A phenylalanine on a helix, in a site that also holds a leucine, a valine and several charged side chains, marks the surface in question. The target is a dinitrogenase iron-molybdenum cofactor biosynthesis domain-containing protein from Prolixibacter, possibly just one domain of it, and the binder is a nanobody.

Target sequence: MKTIITSKGSELTALFEKRFGRAAYYCIYDENSESISFIPNEQANAHGGAGTNAAGKMLELGIERIVSGDIGPKAKDVLEKFDVEMISLTDTGQTIEQIIRQLKTK

Starting nanobody: EVQLVESGGGLVQPGGSLRLSCAASGGTGSIKHMGWFRQAPGKEREFVAAINLREGTTAYADSVKGRFTISADNSKNTAYLQMNSLKPEDTAVYYCAKLGSPSEDDWGQGTLVTVSS

Structure prediction before any mutation:
């Protein structure tokens, strides 16, 4: 399973970012290979369509699950149509590493 | 192992229409989702449309909603992009892709669409 976690930075010590379309980075956690990588969000400062563009990016990357906080209605519509699971977190004080650790324990 | 071939690009006037095709060959039995992306000169590649091949559900970028329609013919392993009411800002190289892989190997070679009077 490939999971995206919205992040404020490009390191495991970075803080979780609750904004989906405006996050500075996306952390890609691939459970099958146990790989972790970070990509910058090129649309973070777009004037419009950031959420929809981000949703399209998730489809491009083959993402099956998104861990974020605030996902806009247009982005949700796209993601739901393509069976992408969305997990909303309210605790914004966690690091990416802490979130990944929680995902591993199920 | 999957080969994707785009066709149907060309020069068209504003307000005109084009139909793009993406034919998939090779190990195509595992393709679940297909999509169209485009890249204009000096710009980042952007999402255009996606289709779930089994359910037929579709999604579109805001900039093309209402003007473009993605469809598929599973018996031919082909996806289509019907582009209507074309604008100069639609000028780009259009790529089709098998979705669900982070690899560049899942992209077609691209077909150029130019919208100019």
């Amino acid at each position: 399973m490939k999971t995206i976690i919205t992040s404020k930075g490009s390191e495991l010590t970075a803080l979780f970012e609750k904004r989906f379309g405006r996050a500075a980075y996306y952390c890609i956690y691939d459970e099958n290979s146990e790989s972790i990588s970070f990509i910058p969000n090129e649309q973070a400062n777009a004037h419009g369509g950031a959420g929809t563009n981000a949703a399209g990016k998730m489809l491009e990357l083959g993402i099956e699950r998104i861990v974020s906080g605030d996902i806009g209605p247009k982005a949700k519509d796209v993601l739901e149509k393509f069976d992408v699971e969305m997990i909303s977190l309210t605790d914004t004080g966690q690091t990416i590493e802490q979130i990944i650790r929680q995902l591993k324990t199920k | 192992e999957v080969q994707l071939v785009e066709s149907g690009g060309g020069l068209v006037q504003p307000g005109g229409s084009l139909r793009l095709s993406c034919a998939a060959s090779g190990g195509t039995g595992s393709i679940k989702h297909m999509g169209w992306f485009r890249q204009a000169p000096g710009k980042e590649r952007e999402f255009v449309a996606a289709i779930n091949l089994r359910e037929g559900t579709t999604a579109y970028a805001d900039s093309v909603k209402g003007r473009f329609t993605i469809s598929a013919d599973n018996s031919k392993n082909t996806a289509y992009l019907q582009m209507n009411s074309l604008k100069p800002e639609d000028t780009a190289v259009y790529y089709c892709a098998k979705l669900g892989s982070p690899s560049e190997d899942d992209w077609g070679q691209g077909t150029l669409v130019t919208v100019s009077s």

Every structure and binding effect described here is computed, not measured. Numbering is sequential along each chain, with no antibody scheme.

At the outset, the target's F82 lies against the nanobody's H33 and A50, and the target's L59 against L99 of CDR3. The nanobody's framework adds salt bridges, from R45 to target E60 and from D62 to target K74. Each candidate makes one substitution in the nanobody and is compared with the working design, the best so far.

## Candidate 1: A50→P

What happens when A50→P puts a proline into CDR2?

Prediction: It scores level with the working design and is not kept. Proline retains alanine's contact with target F82 and also reaches target L59, a reasonable match for a nonpolar ring. Other contacts come and go, including a lost hydrogen bond from binder T58 to target K81.

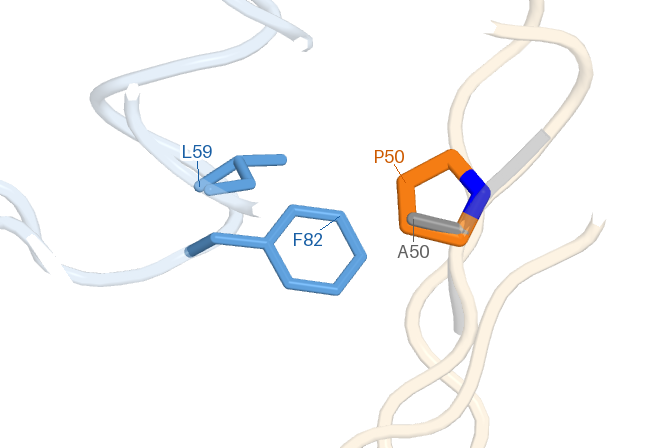
A50→P beside target L59 and F82, with the old side chain gray, the new one orange and target residues blue. Only one of the repeated predictions is pictured each time, with dashes for its possible hydrogen bonds; the text follows the consensus of the predictions, so the two can differ.

## Candidate 2: A50→L

How does a longer hydrocarbon fare, in A50→L?

Prediction: It scores far below the working design. Alanine rests against target F82, but with leucine the model cannot place the nanobody reliably. The chemistry suits an aromatic neighbor, so the likely trouble is lack of room.

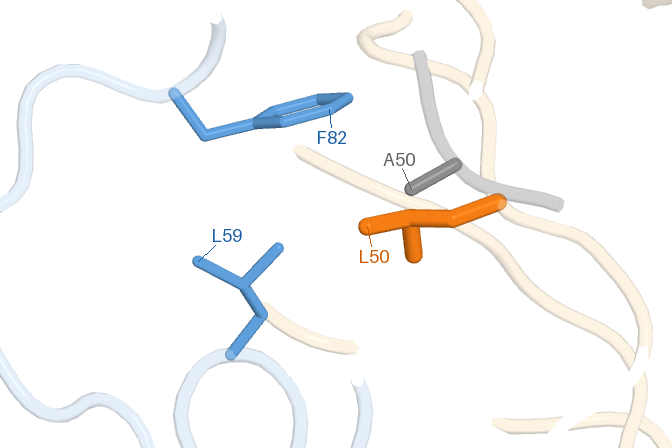
A50→L with target L59 and F82.

## Candidate 3: A50→K

And a flexible, charged side chain, in A50→K?

Prediction: By the model, this candidate is much less likely to bind. No dependable arrangement emerges to replace alanine's contact with target F82. Lysine plausibly adds a second problem to its length, a charge in nonpolar surroundings.

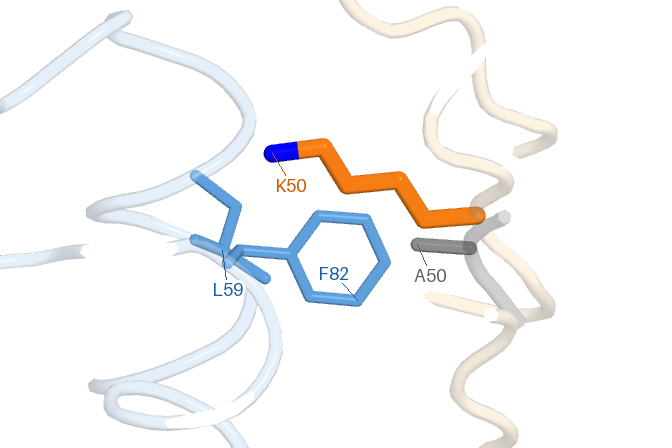
A50→K with target L59 and F82.

## Candidate 4: A50→R

Does arginine behave differently from lysine, in A50→R?

Prediction: The predicted effect is strongly negative, and the binding geometry is again uncertain. Arginine can stack on aromatic rings such as target F82, but it probably needs far more space than alanine occupies. A50 stays.

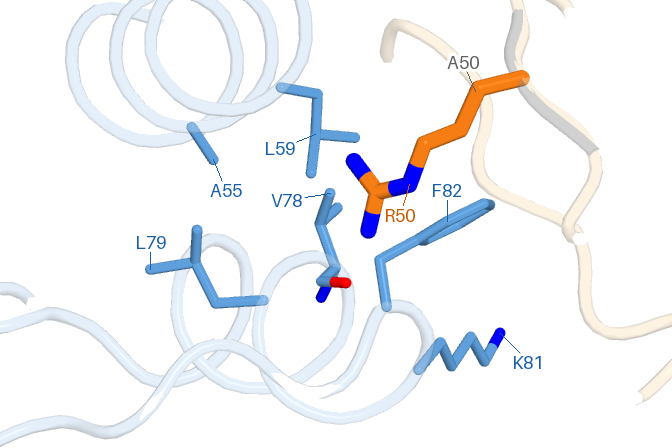
A50→R laid onto the earlier design's pose, with target A55, L59, V78, L79, K81 and F82.

## Candidate 5: H33→L

What does H33→L do in CDR1?

Prediction: The chance of binding is about unchanged, by the model, so H33 remains. Leucine meets target F82 just as histidine does, which suggests that either surface serves. Elsewhere, binder K65 gains a salt bridge to target D77, while binder T58 loses its hydrogen bond to target K81.

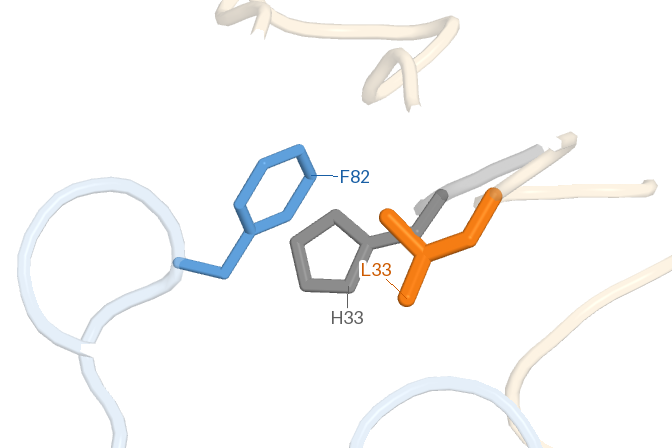
H33→L with target F82.

## Candidate 6: N52→Y

Back in CDR2, what follows from N52→Y?

Prediction: This candidate scores below the working design and is dropped. Asparagine only grazes target K81 and F82. Tyrosine could in principle stack with the phenylalanine, but the model settles on no trustworthy complex, so contacts cannot explain the loss.

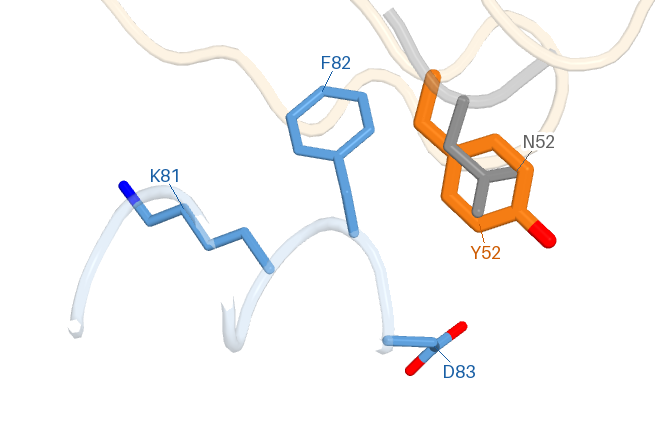
N52→Y with target K81, F82 and D83.

## Candidate 7: E104→P

What is the effect of E104→P in CDR3?

Prediction: The predicted effect is positive, and this becomes the working design. Neither residue keeps a stable contact with the target, and binder P102 loses touch with target K2, so contacts do not explain the gain. Proline may restrain the loop, or shedding a negative charge may help in this version of it.

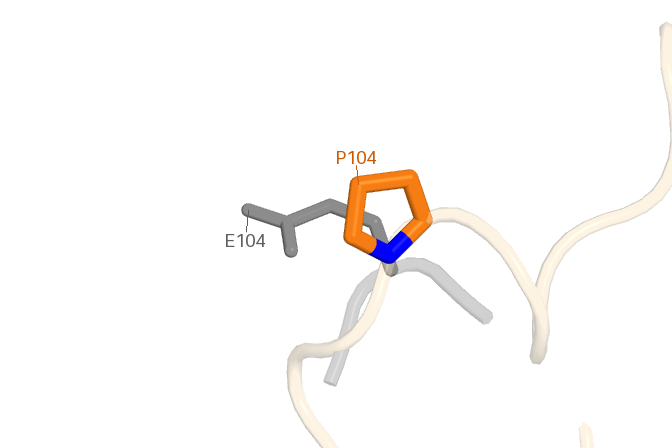
E104→P, with no target residue close enough to draw.

## Candidate 8: G100→I

How does CDR3 respond to G100→I?

Prediction: The nanobody becomes less likely to bind, by the model, and G100 stays. In the working design, glycine's backbone forms a hydrogen bond with the backbone of target L59, whereas isoleucine makes no lasting contact. A branched side chain may deny the loop a shape that glycine allows.

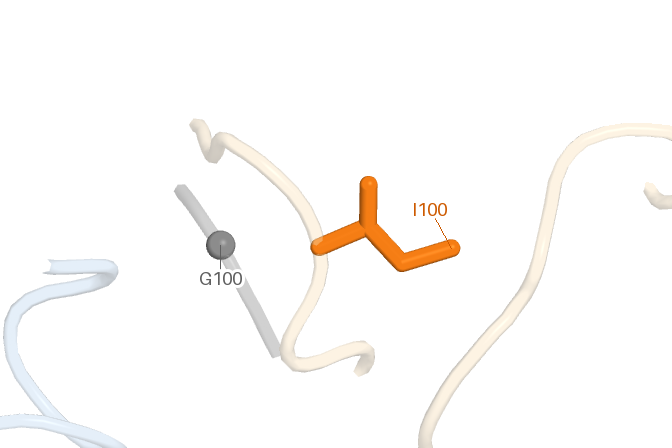
G100→I, with the old binder laid onto the new pose and no target residue close enough to draw.

## Candidate 9: N52→W

What about the largest side chain, in N52→W?

Prediction: The predicted effect is neutral, and the substitution is set aside. Asparagine now lies against target F82, and tryptophan covers both F82 and target D83. Binder F47 gains contacts with target N53 and V78, but T58's hydrogen bond to target K81 disappears. Since tryptophan is tolerated, bulk alone seems not to explain tyrosine's result.

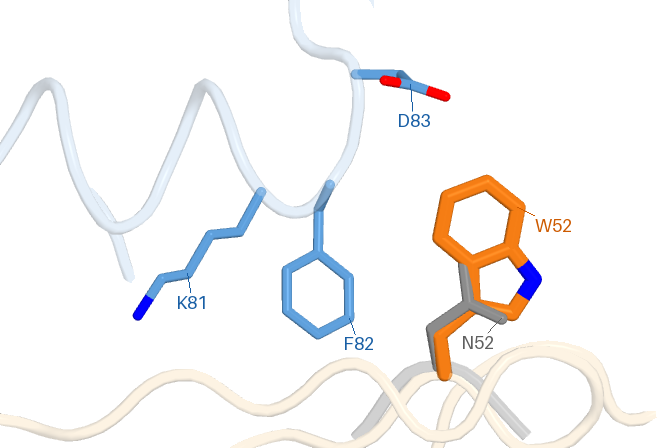
N52→W with target K81, F82 and D83.

## Candidate 10: L99→Y

What comes of an aromatic ring in CDR3, through L99→Y?

Prediction: It scores far below the working design. Leucine makes a nonpolar contact with target L59, while tyrosine leaves the nanobody's placement in doubt. A rigid ring with a polar tip may fit poorly against that stretch of helix.

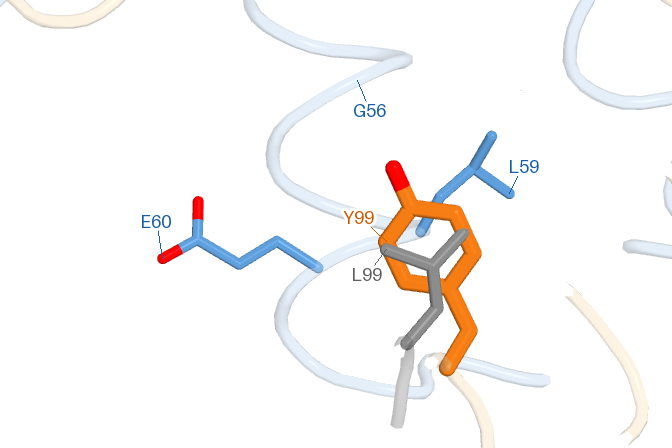
L99→Y with target G56, L59 and E60.

## Candidate 11: N52→D

What happens when N52→D exchanges an amide for an acid?

Prediction: Binding becomes more likely, by the model, and D52 joins P104 in the working design. Aspartate has less contact with target F82 than asparagine did, while binder T57 comes to rest against target K81. The new charge may suit that nearby lysine, but no salt bridge appears, so the reason is uncertain.

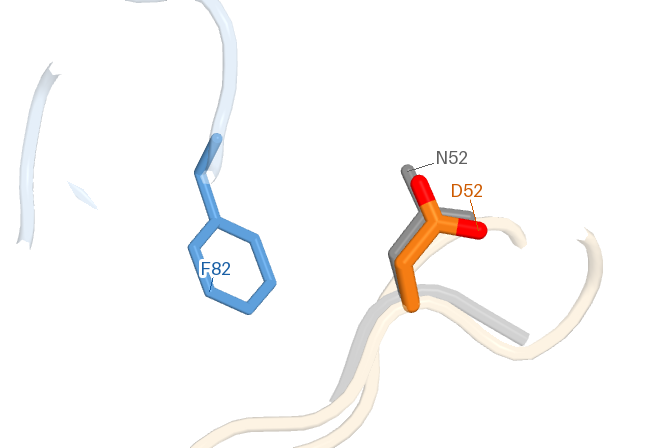
N52→D with target F82.

## Candidate 12: D105→A

And when D105→A takes an acid out of CDR3?

Prediction: This candidate scores above the working design and replaces it. Aspartate had no consistent target contact, whereas alanine sits against target E60 and forms a backbone-to-backbone hydrogen bond with it. Removing repulsion between the acids plausibly permits this approach. Binder G100 gives up its backbone bonds to target L59 and E60, while binder S101 reaches target G62 and binder K32 forms a salt bridge with target D83.

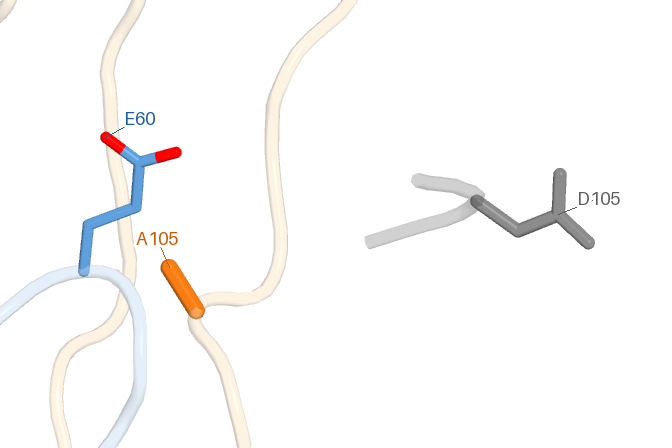
D105→A with target E60, the old binder laid onto the new pose.

## Candidate 13: A50→V

How does a short, branched side chain fare in CDR2, with A50→V?

Prediction: It scores about even with the working design, so alanine stays. Like proline, valine keeps the contact with target F82 and adds target L59, while binder S101 and P102 lose contacts with target E64 and K2. Position 50 appears to accept compact side chains but not long ones.

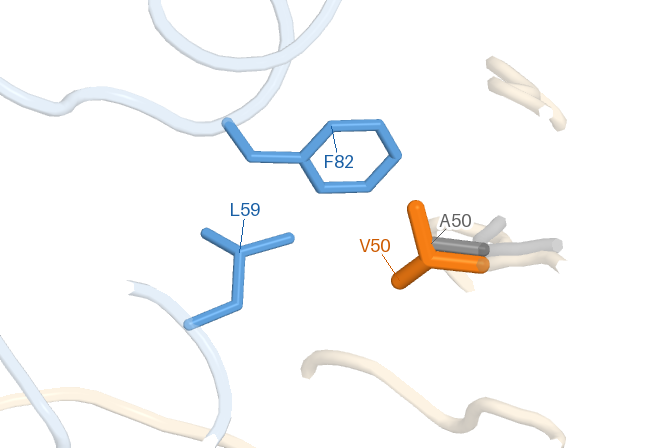
A50→V with target L59 and F82.

## Candidate 14: D52→Y

What does tyrosine do in the current background, as D52→Y?

Prediction: The predicted effect is negative, and D52 is retained. Both residues merely brush target F82, so contacts say little. Tyrosine gives up the charge without gaining any substantial contact for its ring.

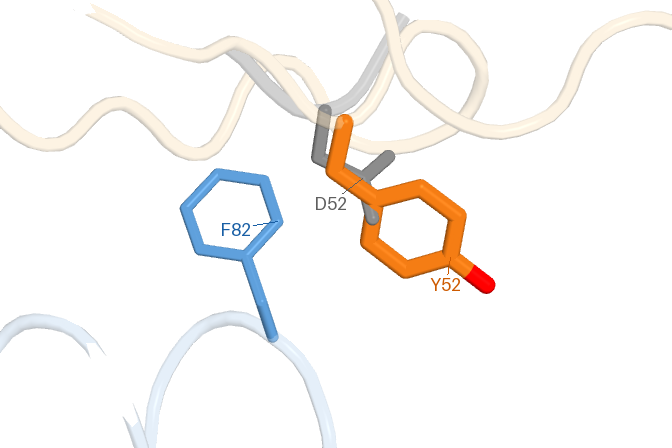
D52→Y with target F82.

## Candidate 15: L99→Q

What follows from L99→Q, a polar side chain of similar size?

Prediction: The model makes this candidate far less likely to bind. Leucine sits firmly against target L59, but glutamine only skims target L59, E60 and G62. The nanobody shifts, and despite some new contacts it loses the salt bridge from its K32 to target D83. An amide is probably a poor partner for the target's leucine.

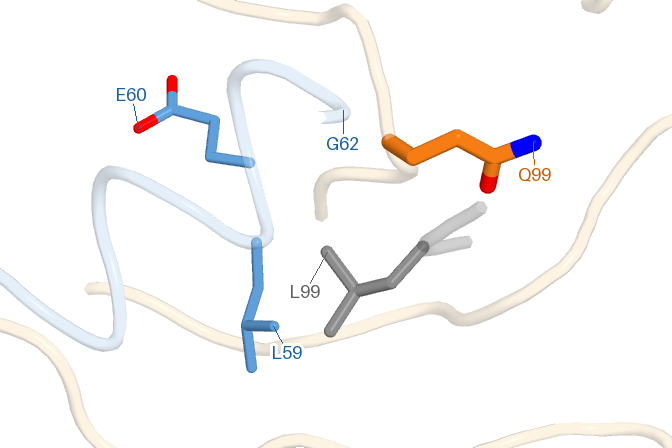
L99→Q with target L59, E60 and G62.

## Candidate 16: L99→T

And a smaller side chain, in L99→T?

Prediction: It scores below the working design, so L99 remains. Threonine still meets target L59, but binder S101 loses target G62 and E64, and binder P102 loses target K2. Leucine's longer, wholly nonpolar side chain may help seat the rest of the loop.

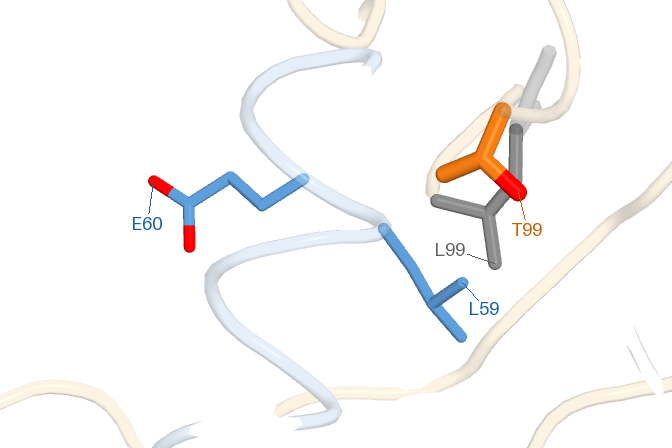
L99→T with target L59 and E60.

## Candidate 17: S103→R

What does a positive charge do in CDR3, with S103→R?

Prediction: The predicted effect is negligible, and serine stays. Both residues make only glancing contact with target L61 and G62. Arginine finds no acidic partner, perhaps because it points toward solvent.

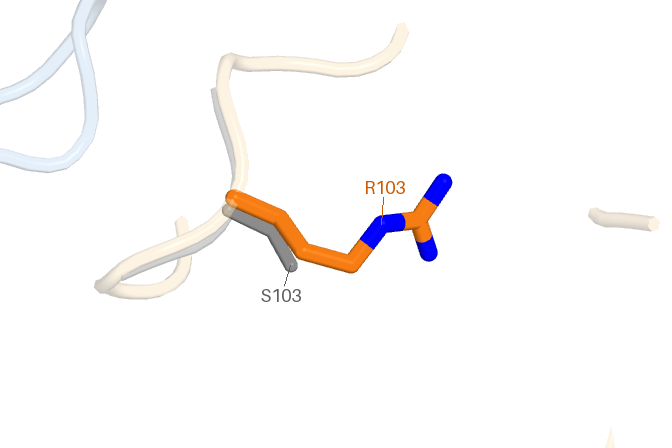
S103→R, with no target residue close enough to draw.

## Candidate 18: P104→E

What happens when P104→E restores the original glutamate?

Prediction: The result scores on a par with the working design, which keeps P104. Proline lightly touches target K2, E60, L61 and G62. Glutamate settles against L61, while binder P102 loses its contact with K2. Proline's earlier advantage therefore seems to depend on background, and may have faded with the changes at 52 and 105.

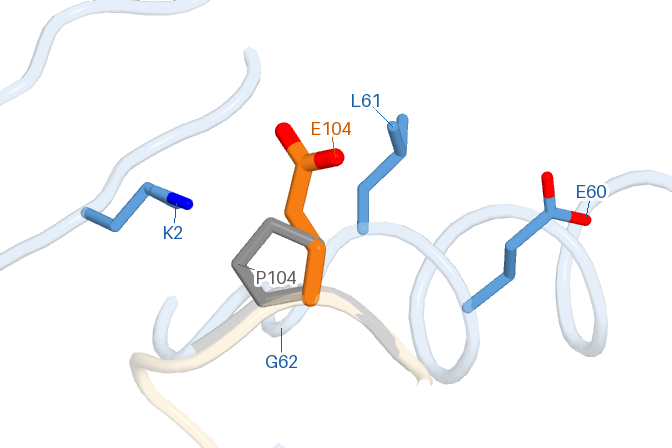
P104→E with target K2, E60, L61 and G62.

## The resulting design

The best design overall carries N52→D/E104→P/D105→A. It scores far above the starting nanobody, and its interface is predicted with confidence.

Final nanobody: EVQLVESGGGLVQPGGSLRLSCAASGGTGSIKHMGWFRQAPGKEREFVAAIDLREGTTAYADSVKGRFTISADNSKNTAYLQMNSLKPEDTAVYYCAKLGSPSPADWGQGTLVTVSS

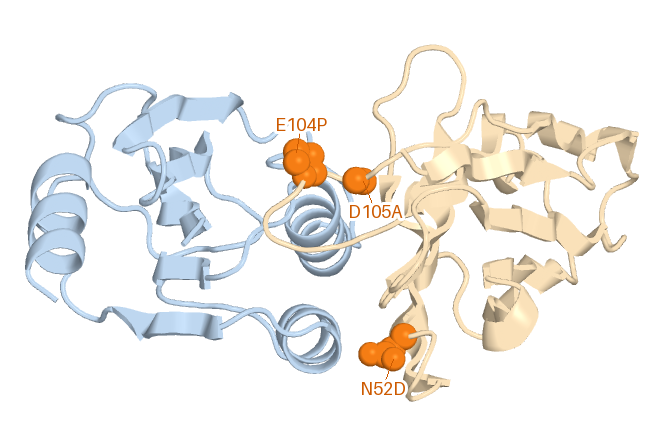
The final complex, with the target pale blue, the binder pale orange and side chains that differ from the start as orange spheres.

What does this target want from a binder? The predictions favor close nonpolar contact with its F82 and L59. That means leucine at binder position 99, a compact residue at 50 (alanine, proline or valine), and histidine or leucine at 33. They also favor aspartate at 52, glycine at 100, and alanine at 105, where the backbone pairs with target E60. Positions 103 and 104 appear more forgiving.

Around this center, the modelled interface uses salt bridges from binder K32, R45 and D62 to target D83, E60 and K74, along with aromatic contacts from binder F37, F47 and W107. None of these positions was varied.

The predictions argue against long side chains at 50, tyrosine at 52, isoleucine at 100, and aromatic or polar replacements at 99. They also disfavor an aspartate at 105, where it would face the target's E60.